A lone phenylalanine stands among the charged side chains of one helix in our target, a DUF2513 domain-containing protein from Chloroflexota. That helix, a second one and a nearby acidic loop form the site addressed by a nanobody. All structures and binding effects described here are computed, and none has been measured.

The target sequence: MKRYMALILEILRFTERQCGDEHMIQPPEIDGYTPRQVHYHVGLCGEAGYLHVQASSKRGEFFIQSLTWQGHEELDKHRNGARS

The starting nanobody: QVQLVESGGGLVQPGGSLRLSCAASGSTSDLYLRGWYRQAPGKQRELVAHIFVNGETNYADSVKGRFTISRDNAKNTVYLQMNSLKPEDTAVYYCNERELGLPRSIGGLPSEDQSWGQGTQVTVSS

The predicted pose of the binder on its target:
């Protein structure tokens, strides 16, 4: 399954928007990607150290716990767009 | 808020080409993506293509290999090059910009956290 960096950024920013008391966050639905692609990328975020994740009882599915320091840094690399 | 102005639509024969432009003005506070959606009569809006702030692109299966989305950061403009046009590509094409990480899909949701252009008609007919 192909890695899309855009999907990584969607998942990280989604997690950053969550209010701080949640620790079993359902991965989002994202236009242009299947639920399998989204869960695969949540797993990659865990492997990369960008998120704390929890594997579900269903194979290849994850819940999101929190954004790590490294996940914040990865998001911040992309915030310097020409208009922002 | 971001304001979006589309141009480049029109009438074209099957097999023809069009290039759509979407110029943006105003400001956003965060990471964003720009995309093209289309709506045929009696159907819901569907994603055609989007381009992320890092330049990565994604396309609907129905347009892969025929359409190309691109961006000119200096002009704050996104383009959709549409080649090998078919009658089923007939629709109103809308430019969209939204912030990353929103929890719901765009197609059936309130548009308070996103910006839409007014649309440009593309008609592919003999």
């Amino acid at each position: 399954m192909k890695r899309y960096m855009a999907l990584i950024l969607e998942i990280l920013r989604f997690t950053e928007r969550q209010c701080g008391d949640e620790h079993m966050i359902q991965p989002p639905e994202i236009d242009g990607y299947t639920p399998r692609q989204v869960h695969y990328h949540v797993g990659l975020c865990g492997e990369a150290g960008y998120l704390h994740v929890q594997a579900s009882s269903k194979r290849g599915e994850f819940f999101i716990q929190s954004l790590t320091w490294q996940g914040h840094e990865e998001l911040d690399k992309h915030r310097n767009g020409a208009r922002s | 808020q971001v304001q979006l102005v589309e141009s480049g639509g029109g009438l074209v024969q099957p097999g023809g080409s069009l290039r759509l432009s979407c110029a943006a003005s105003g400001s956003t506070s965060d990471l964003y993506l720009r995309g093209w959606y289309r709506q045929a009569p009696g159907k819901q809006r569907e994603l055609v293509a989007h381009i992320f702030v890092n330049g990565e692109t994604n396309y609907a299966d129905s347009v892969k290999g025929r359409f190309t989305i691109s961006r000119d950061n200096a002009k704050n403009t996104v383009y959709l090059q549409m080649n090998s046009l078919k009658p089923e590509d007939t629709a109103v094409y809308y430019c969209n910009e939204r912030e990353l990480g929103l929890p719901r899909s765009i197609g059936g949701l309130p548009s308070e956290d996103q910006s839409w252009g007014q649309g440009t008609q593309v008609t592919v007919s003999s």

Numbering runs sequentially along each chain, without an antibody scheme. The nanobody's CDR3 lies along the target helix bearing Glu10, Arg13, Phe14 and Arg17. CDR2 meets that helix's beginning, and CDR1 reaches toward the target's His78 and Arg79. Every edit is to the nanobody, and each variant is compared with the parent sequence, the best design up to that point.

The first variant changes glycine 101 to proline in CDR3 and is predicted to impair binding severely. The glycine's backbone hydrogen-bonds to the target's Glu10, whereas the variant cannot be placed reliably on the target. Proline lacks a backbone NH and restricts the loop's shape, either of which could explain this.

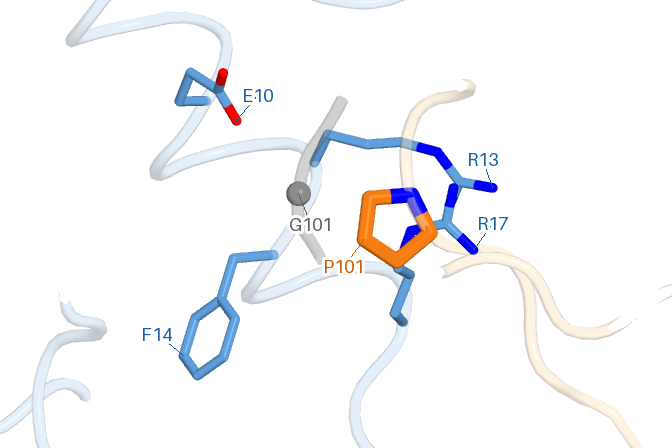
Glycine 101 to proline, overlaid on the parent's pose near Glu10, Arg13, Phe14 and Arg17, with the old residue gray, the new one orange and target residues blue. In every panel, a dashed line is a polar contact in that particular model; only those that persist from model to model count as bonds in the text.

Changing aspartate 30 to glycine in CDR1, together with leucine 102 to isoleucine in CDR3, is expected to help. Position 30 gives up salt bridges to the target's Arg13 and Arg79, and position 102 goes from resting against Arg17 to grazing it and Glu10. The nanobody's Glu99 now pairs with Arg13, perhaps compensating. Neither edit can be credited alone, and both enter the parent sequence.

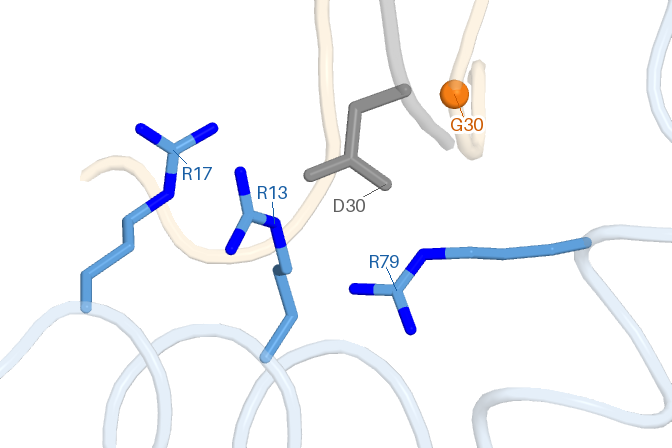
Aspartate 30 to glycine, with the target's Arg13, Arg17 and Arg79.

Asparagine 58 to alanine, in CDR2, underperforms in silico. The asparagine hydrogen-bonds to the backbone of the target's Gly32 and lies against its Tyr4 and Tyr33. Alanine, with no polar side chain, keeps only the Tyr33 contact. Hydrogen bonds from the nanobody's His50 to Tyr33 and from its Leu100 to Arg17 also disappear.

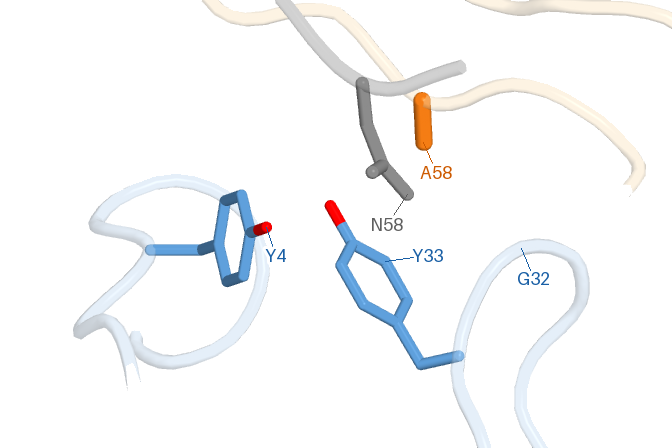
Asparagine 58 to alanine, with the target's Tyr4, Gly32 and Tyr33.

Back in CDR3, glycine 101 to asparagine comes out far behind in the prediction. The bond to the target's Glu10 gives way to a complex with no dependable arrangement. Asparagine does have a backbone NH, so the position probably needs glycine's small size or flexibility too.

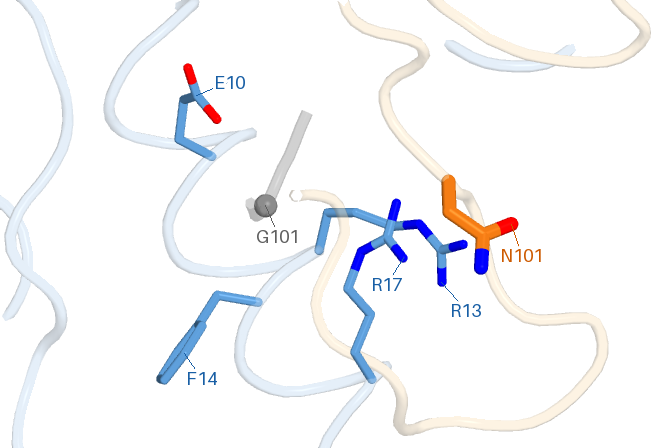
Glycine 101 to asparagine, overlaid on the parent's pose beside the target's Glu10, Arg13, Phe14 and Arg17.

Leucine 33 to isoleucine, in CDR1, is predicted to be beneficial and is carried forward. Both side chains only brush the target's Ala6 and Glu10, so the contacts do not explain the gain. Isoleucine's branching close to the backbone may suit the local fold.

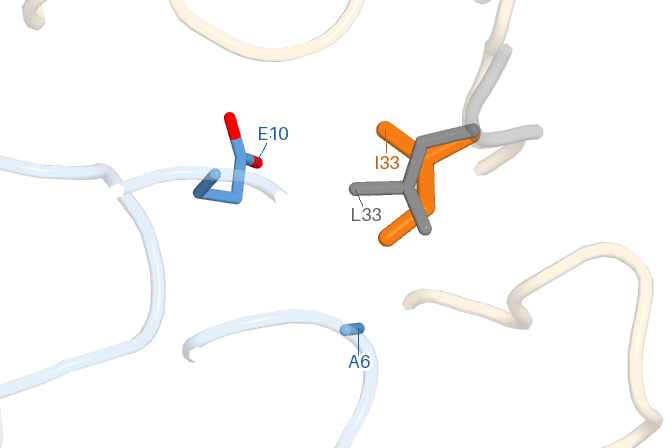
Leucine 33 to isoleucine, with the target's Ala6 and Glu10.

The next variant combines glycine 101 to isoleucine with arginine 104 to asparagine, both in CDR3, and is expected to hurt badly. In the parent sequence, Gly101 bonds to the target's Glu10, while Arg104 forms salt bridges with Glu29 and Asp31 in the acidic loop. The variant finds no convincing placement. Crowding at 101 fits the earlier results, but the lost charge could matter as well.

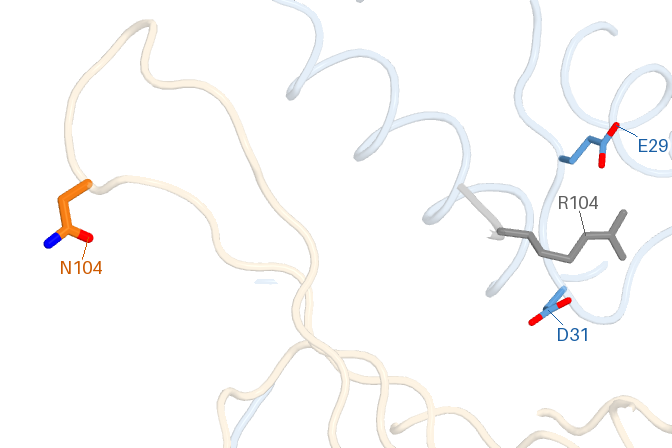
Arginine 104 to asparagine, overlaid on the parent's pose near the target's Glu29 and Asp31.

On its own, arginine 104 to leucine underperforms heavily in silico. Leucine preserves the backbone-to-backbone hydrogen bond with the target's Glu29 and still leans on Asp31, but it cannot form the salt bridges. This points to positive charge as what the acidic loop rewards.

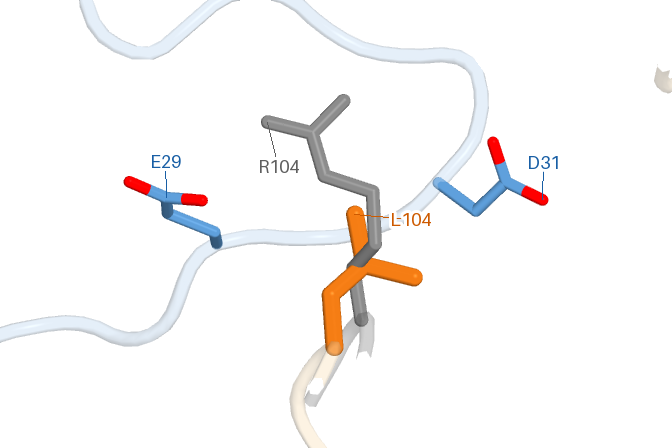
Arginine 104 to leucine, with the target's Glu29 and Asp31.

Tyrosine 32 to valine, in CDR1, outperforms the parent sequence in silico and becomes part of it. The tyrosine just reaches the target's Arg83, and valine makes no lasting contact. No new interaction accounts for the improvement, though a smaller side chain might let the loop settle more easily.

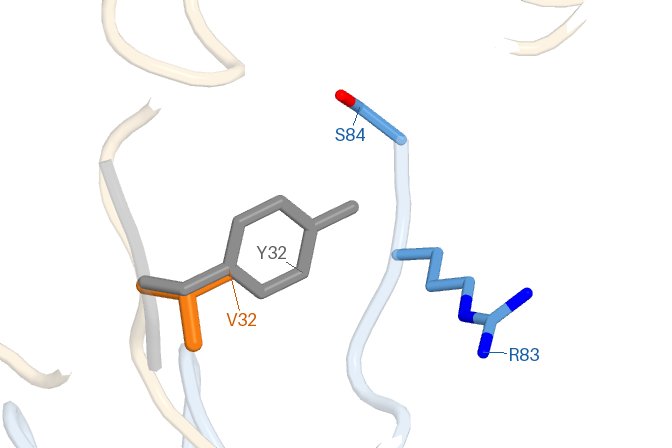
Tyrosine 32 to valine, with the target's Arg83 and Ser84.

Tried on this updated parent sequence, asparagine 58 to alanine is predicted to be strongly deleterious. The hydrogen bond to the backbone of the target's Gly32 goes, and alanine holds on to nothing in its place. That bond is lost in both backgrounds, making it a likely cause.

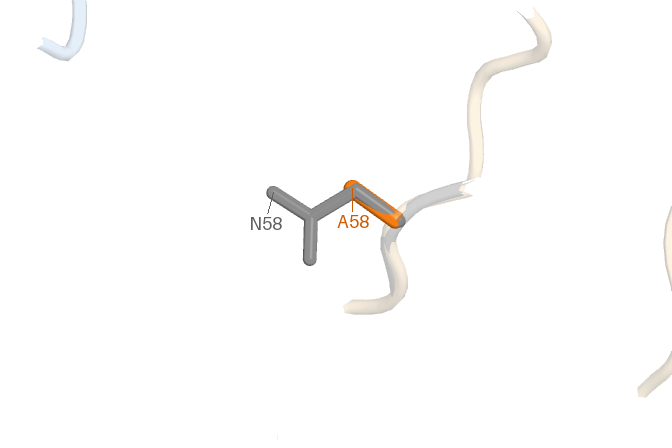
Asparagine 58 to alanine, with the parent overlaid on the new pose and no target residue near enough to draw.

Glutamine 114 to glycine, late in CDR3, is predicted to weaken binding greatly. Neither residue has a persistent contact with the target, yet the nanobody's Arg104 loses its salt bridge to the target's Glu29. Glycine may loosen the loop that presents the arginine.

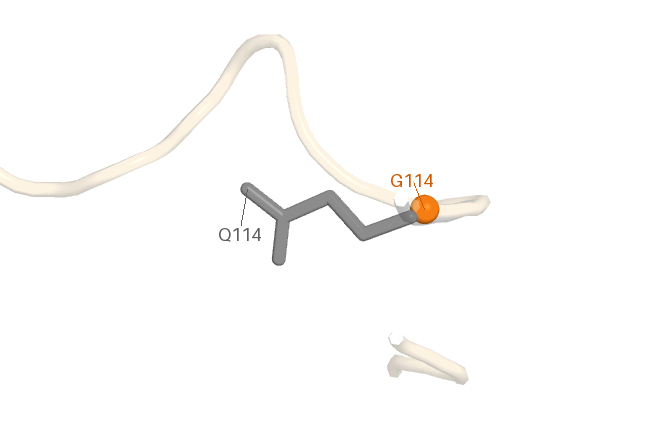
Glutamine 114 to glycine, with no target residue close enough to show.

With isoleucine 106 to proline, also in CDR3, the design comes out behind in the prediction. The position does not engage the target before or after, so contacts offer no explanation. Proline could be constraining the backbone unfavorably.

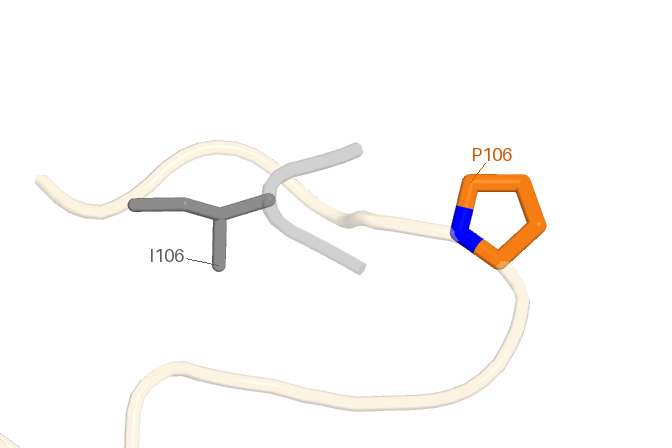
Isoleucine 106 to proline, with the parent overlaid on the new pose and no target residue in range.

Threonine 28 to leucine, in CDR1, is expected to hurt. Neither side chain holds the target, but other contacts rearrange. The nanobody's Val53 and Asn58 pick up the target's Ala82 and Tyr33, respectively, while Arg104 loses its backbone bond and salt bridge to Glu29 and its snug fit against Asp31. The trade appears to be a poor one.

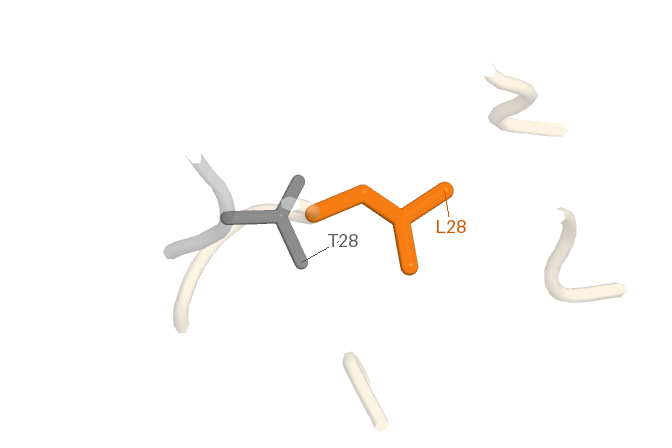
Threonine 28 to leucine, with no target residue nearby to draw.

For leucine 100 to isoleucine in CDR3, the prediction is a large loss in binding. Both nestle against the target's Leu9, Glu10 and Arg13, but the backbone hydrogen bond to Arg17 vanishes and the nanobody shifts. Its Leu31 and Val53 gain contacts, while Tyr37 and Leu47 let go of the target's Asp31 and His50 loses its bond to Tyr33. Shape seems to matter here, since the two side chains are isomers.

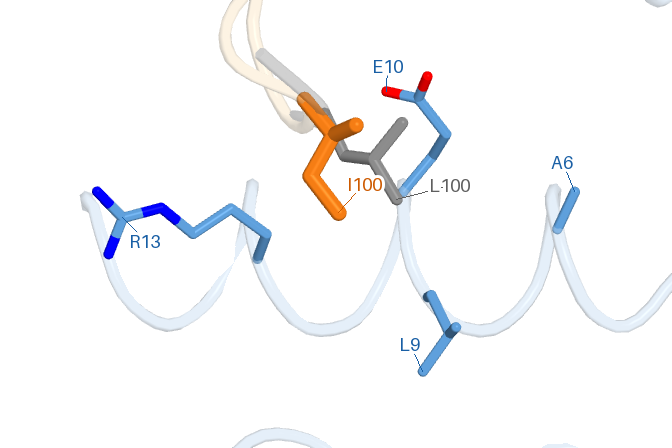
Leucine 100 to isoleucine, with the target's Ala6, Leu9, Glu10 and Arg13.

Threonine 57 to leucine, in CDR2, falls well behind in the prediction. Threonine skims the target's Tyr4, and leucine loses even that. The nanobody's His50 also releases the target's Tyr33, and its Phe52 moves from Leu9 to Glu10, suggesting that the larger side chain disturbs CDR2's seating.

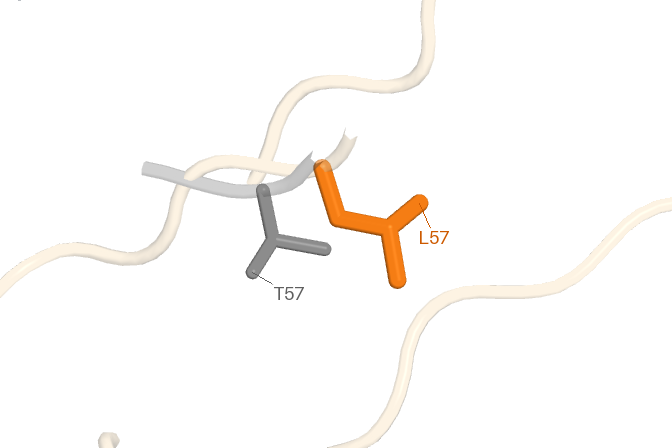
Threonine 57 to leucine, with no target residue within drawing distance.

Pairing asparagine 58 to alanine in CDR2 with aspartate 113 to tyrosine in CDR3 is predicted to be deleterious. The hydrogen bond to the target's Gly32 dwindles to a faint touch, while position 113 stays at the fringe of Arg17. The drop is smaller than with the alanine alone, so tyrosine may offset some of it, though its contacts do not show how.

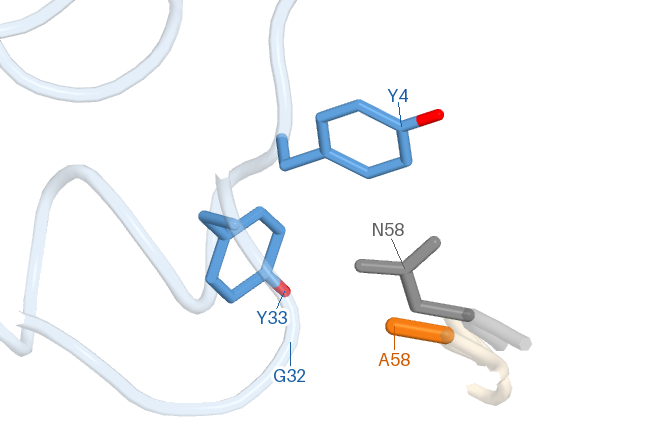
Asparagine 58 to alanine in the double variant, with the target's Tyr4, Gly32 and Tyr33.

Leucine 31 to threonine, in CDR1, is expected to hurt considerably. Leucine lies against the target's His78 and Arg79, and threonine replaces this with a hydrogen bond to the His78 backbone. New salt bridges, from the nanobody's Glu97 to Arg83 and Asp113 to Arg17, do not rescue the variant. This patch apparently prefers a larger nonpolar partner.

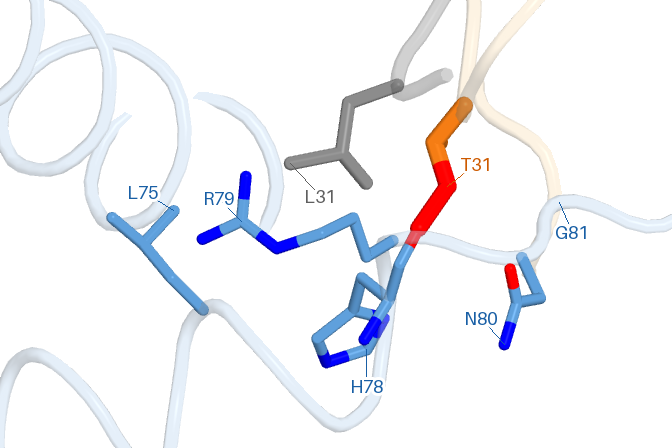
Leucine 31 to threonine, with the target's Leu75, His78 and Arg79 and their neighbors.

Arginine 98 to asparagine, in CDR3, is predicted to impair binding sharply. The arginine forms a salt bridge with the target's Glu10, and the variant has no trustworthy docking position. Short, neutral asparagine presumably cannot supply the reach or charge the glutamate needs.

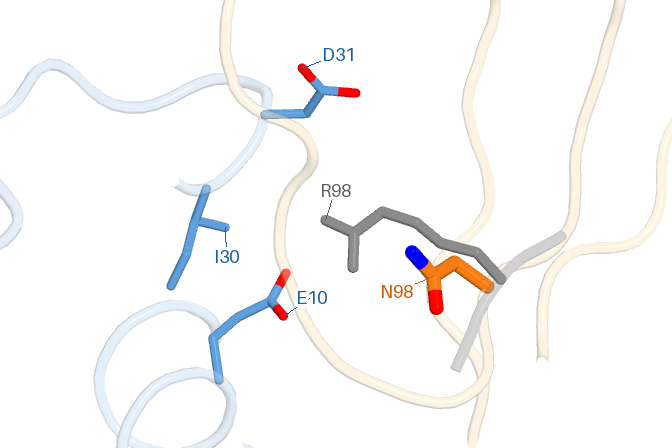
Arginine 98 to asparagine, overlaid on the parent's pose near the target's Glu10, Ile30 and Asp31.

Arginine 104 to tyrosine underperforms by a wide margin in silico. Arginine's salt bridges and close fit with the target's Glu29 and Asp31 shrink to a glancing touch on Glu29. CDR2 also loses contacts with the target's Tyr4 and Tyr33, despite gains elsewhere at Arg83 and Arg17. As with leucine, an uncharged side chain seems a poor match for this loop.

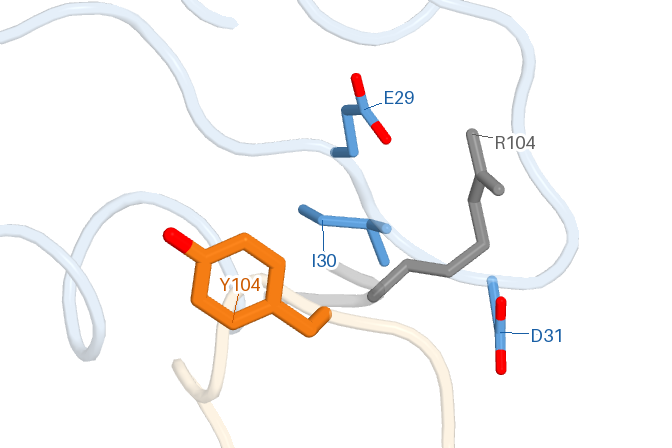
Arginine 104 to tyrosine, with the target's Glu29, Ile30 and Asp31.

The best design overall carries aspartate 30 to glycine, tyrosine 32 to valine, leucine 33 to isoleucine and leucine 102 to isoleucine. It comes out far ahead of the starting nanobody in the prediction, with moderate confidence in the modelled interface.

Its sequence: QVQLVESGGGLVQPGGSLRLSCAASGSTSGLVIRGWYRQAPGKQRELVAHIFVNGETNYADSVKGRFTISRDNAKNTVYLQMNSLKPEDTAVYYCNERELGIPRSIGGLPSEDQSWGQGTQVTVSS

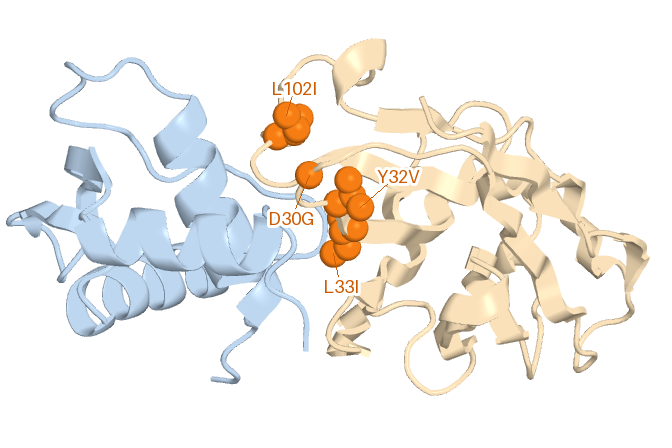
The final complex, with the target pale blue, the nanobody pale orange and the side chains that differ from the start as orange spheres.

The predictions favor a binder that meets this target's acidic residues with arginines: Arg98 for Glu10, and Arg104 for Glu29 and Asp31. Between them, they favor leucine at 100 against the helix and glycine at 101, its backbone bonded to Glu10. Elsewhere, the nanobody's Leu31 supplies nonpolar bulk for the target's His78 and Arg79, and its Asn58 offers a polar group to the Gly32 backbone. The modelled interface also sets Glu99 against Arg17, Pro103 against Phe14, and His50, Phe52 and Glu56 around Tyr33 and the start of the helix, though these are never varied.

The predicted gains come from the edges of the interface, including compact branched side chains at nanobody positions 32 and 33. The predictions argue against neutralizing Arg98 or Arg104, adding a side chain at 101, swapping Leu100 for isoleucine, or shrinking Leu31 or Asn58. They also discourage treating Thr28, Thr57, Ile106 and Gln114 as free to change simply because they make little or no contact with the target.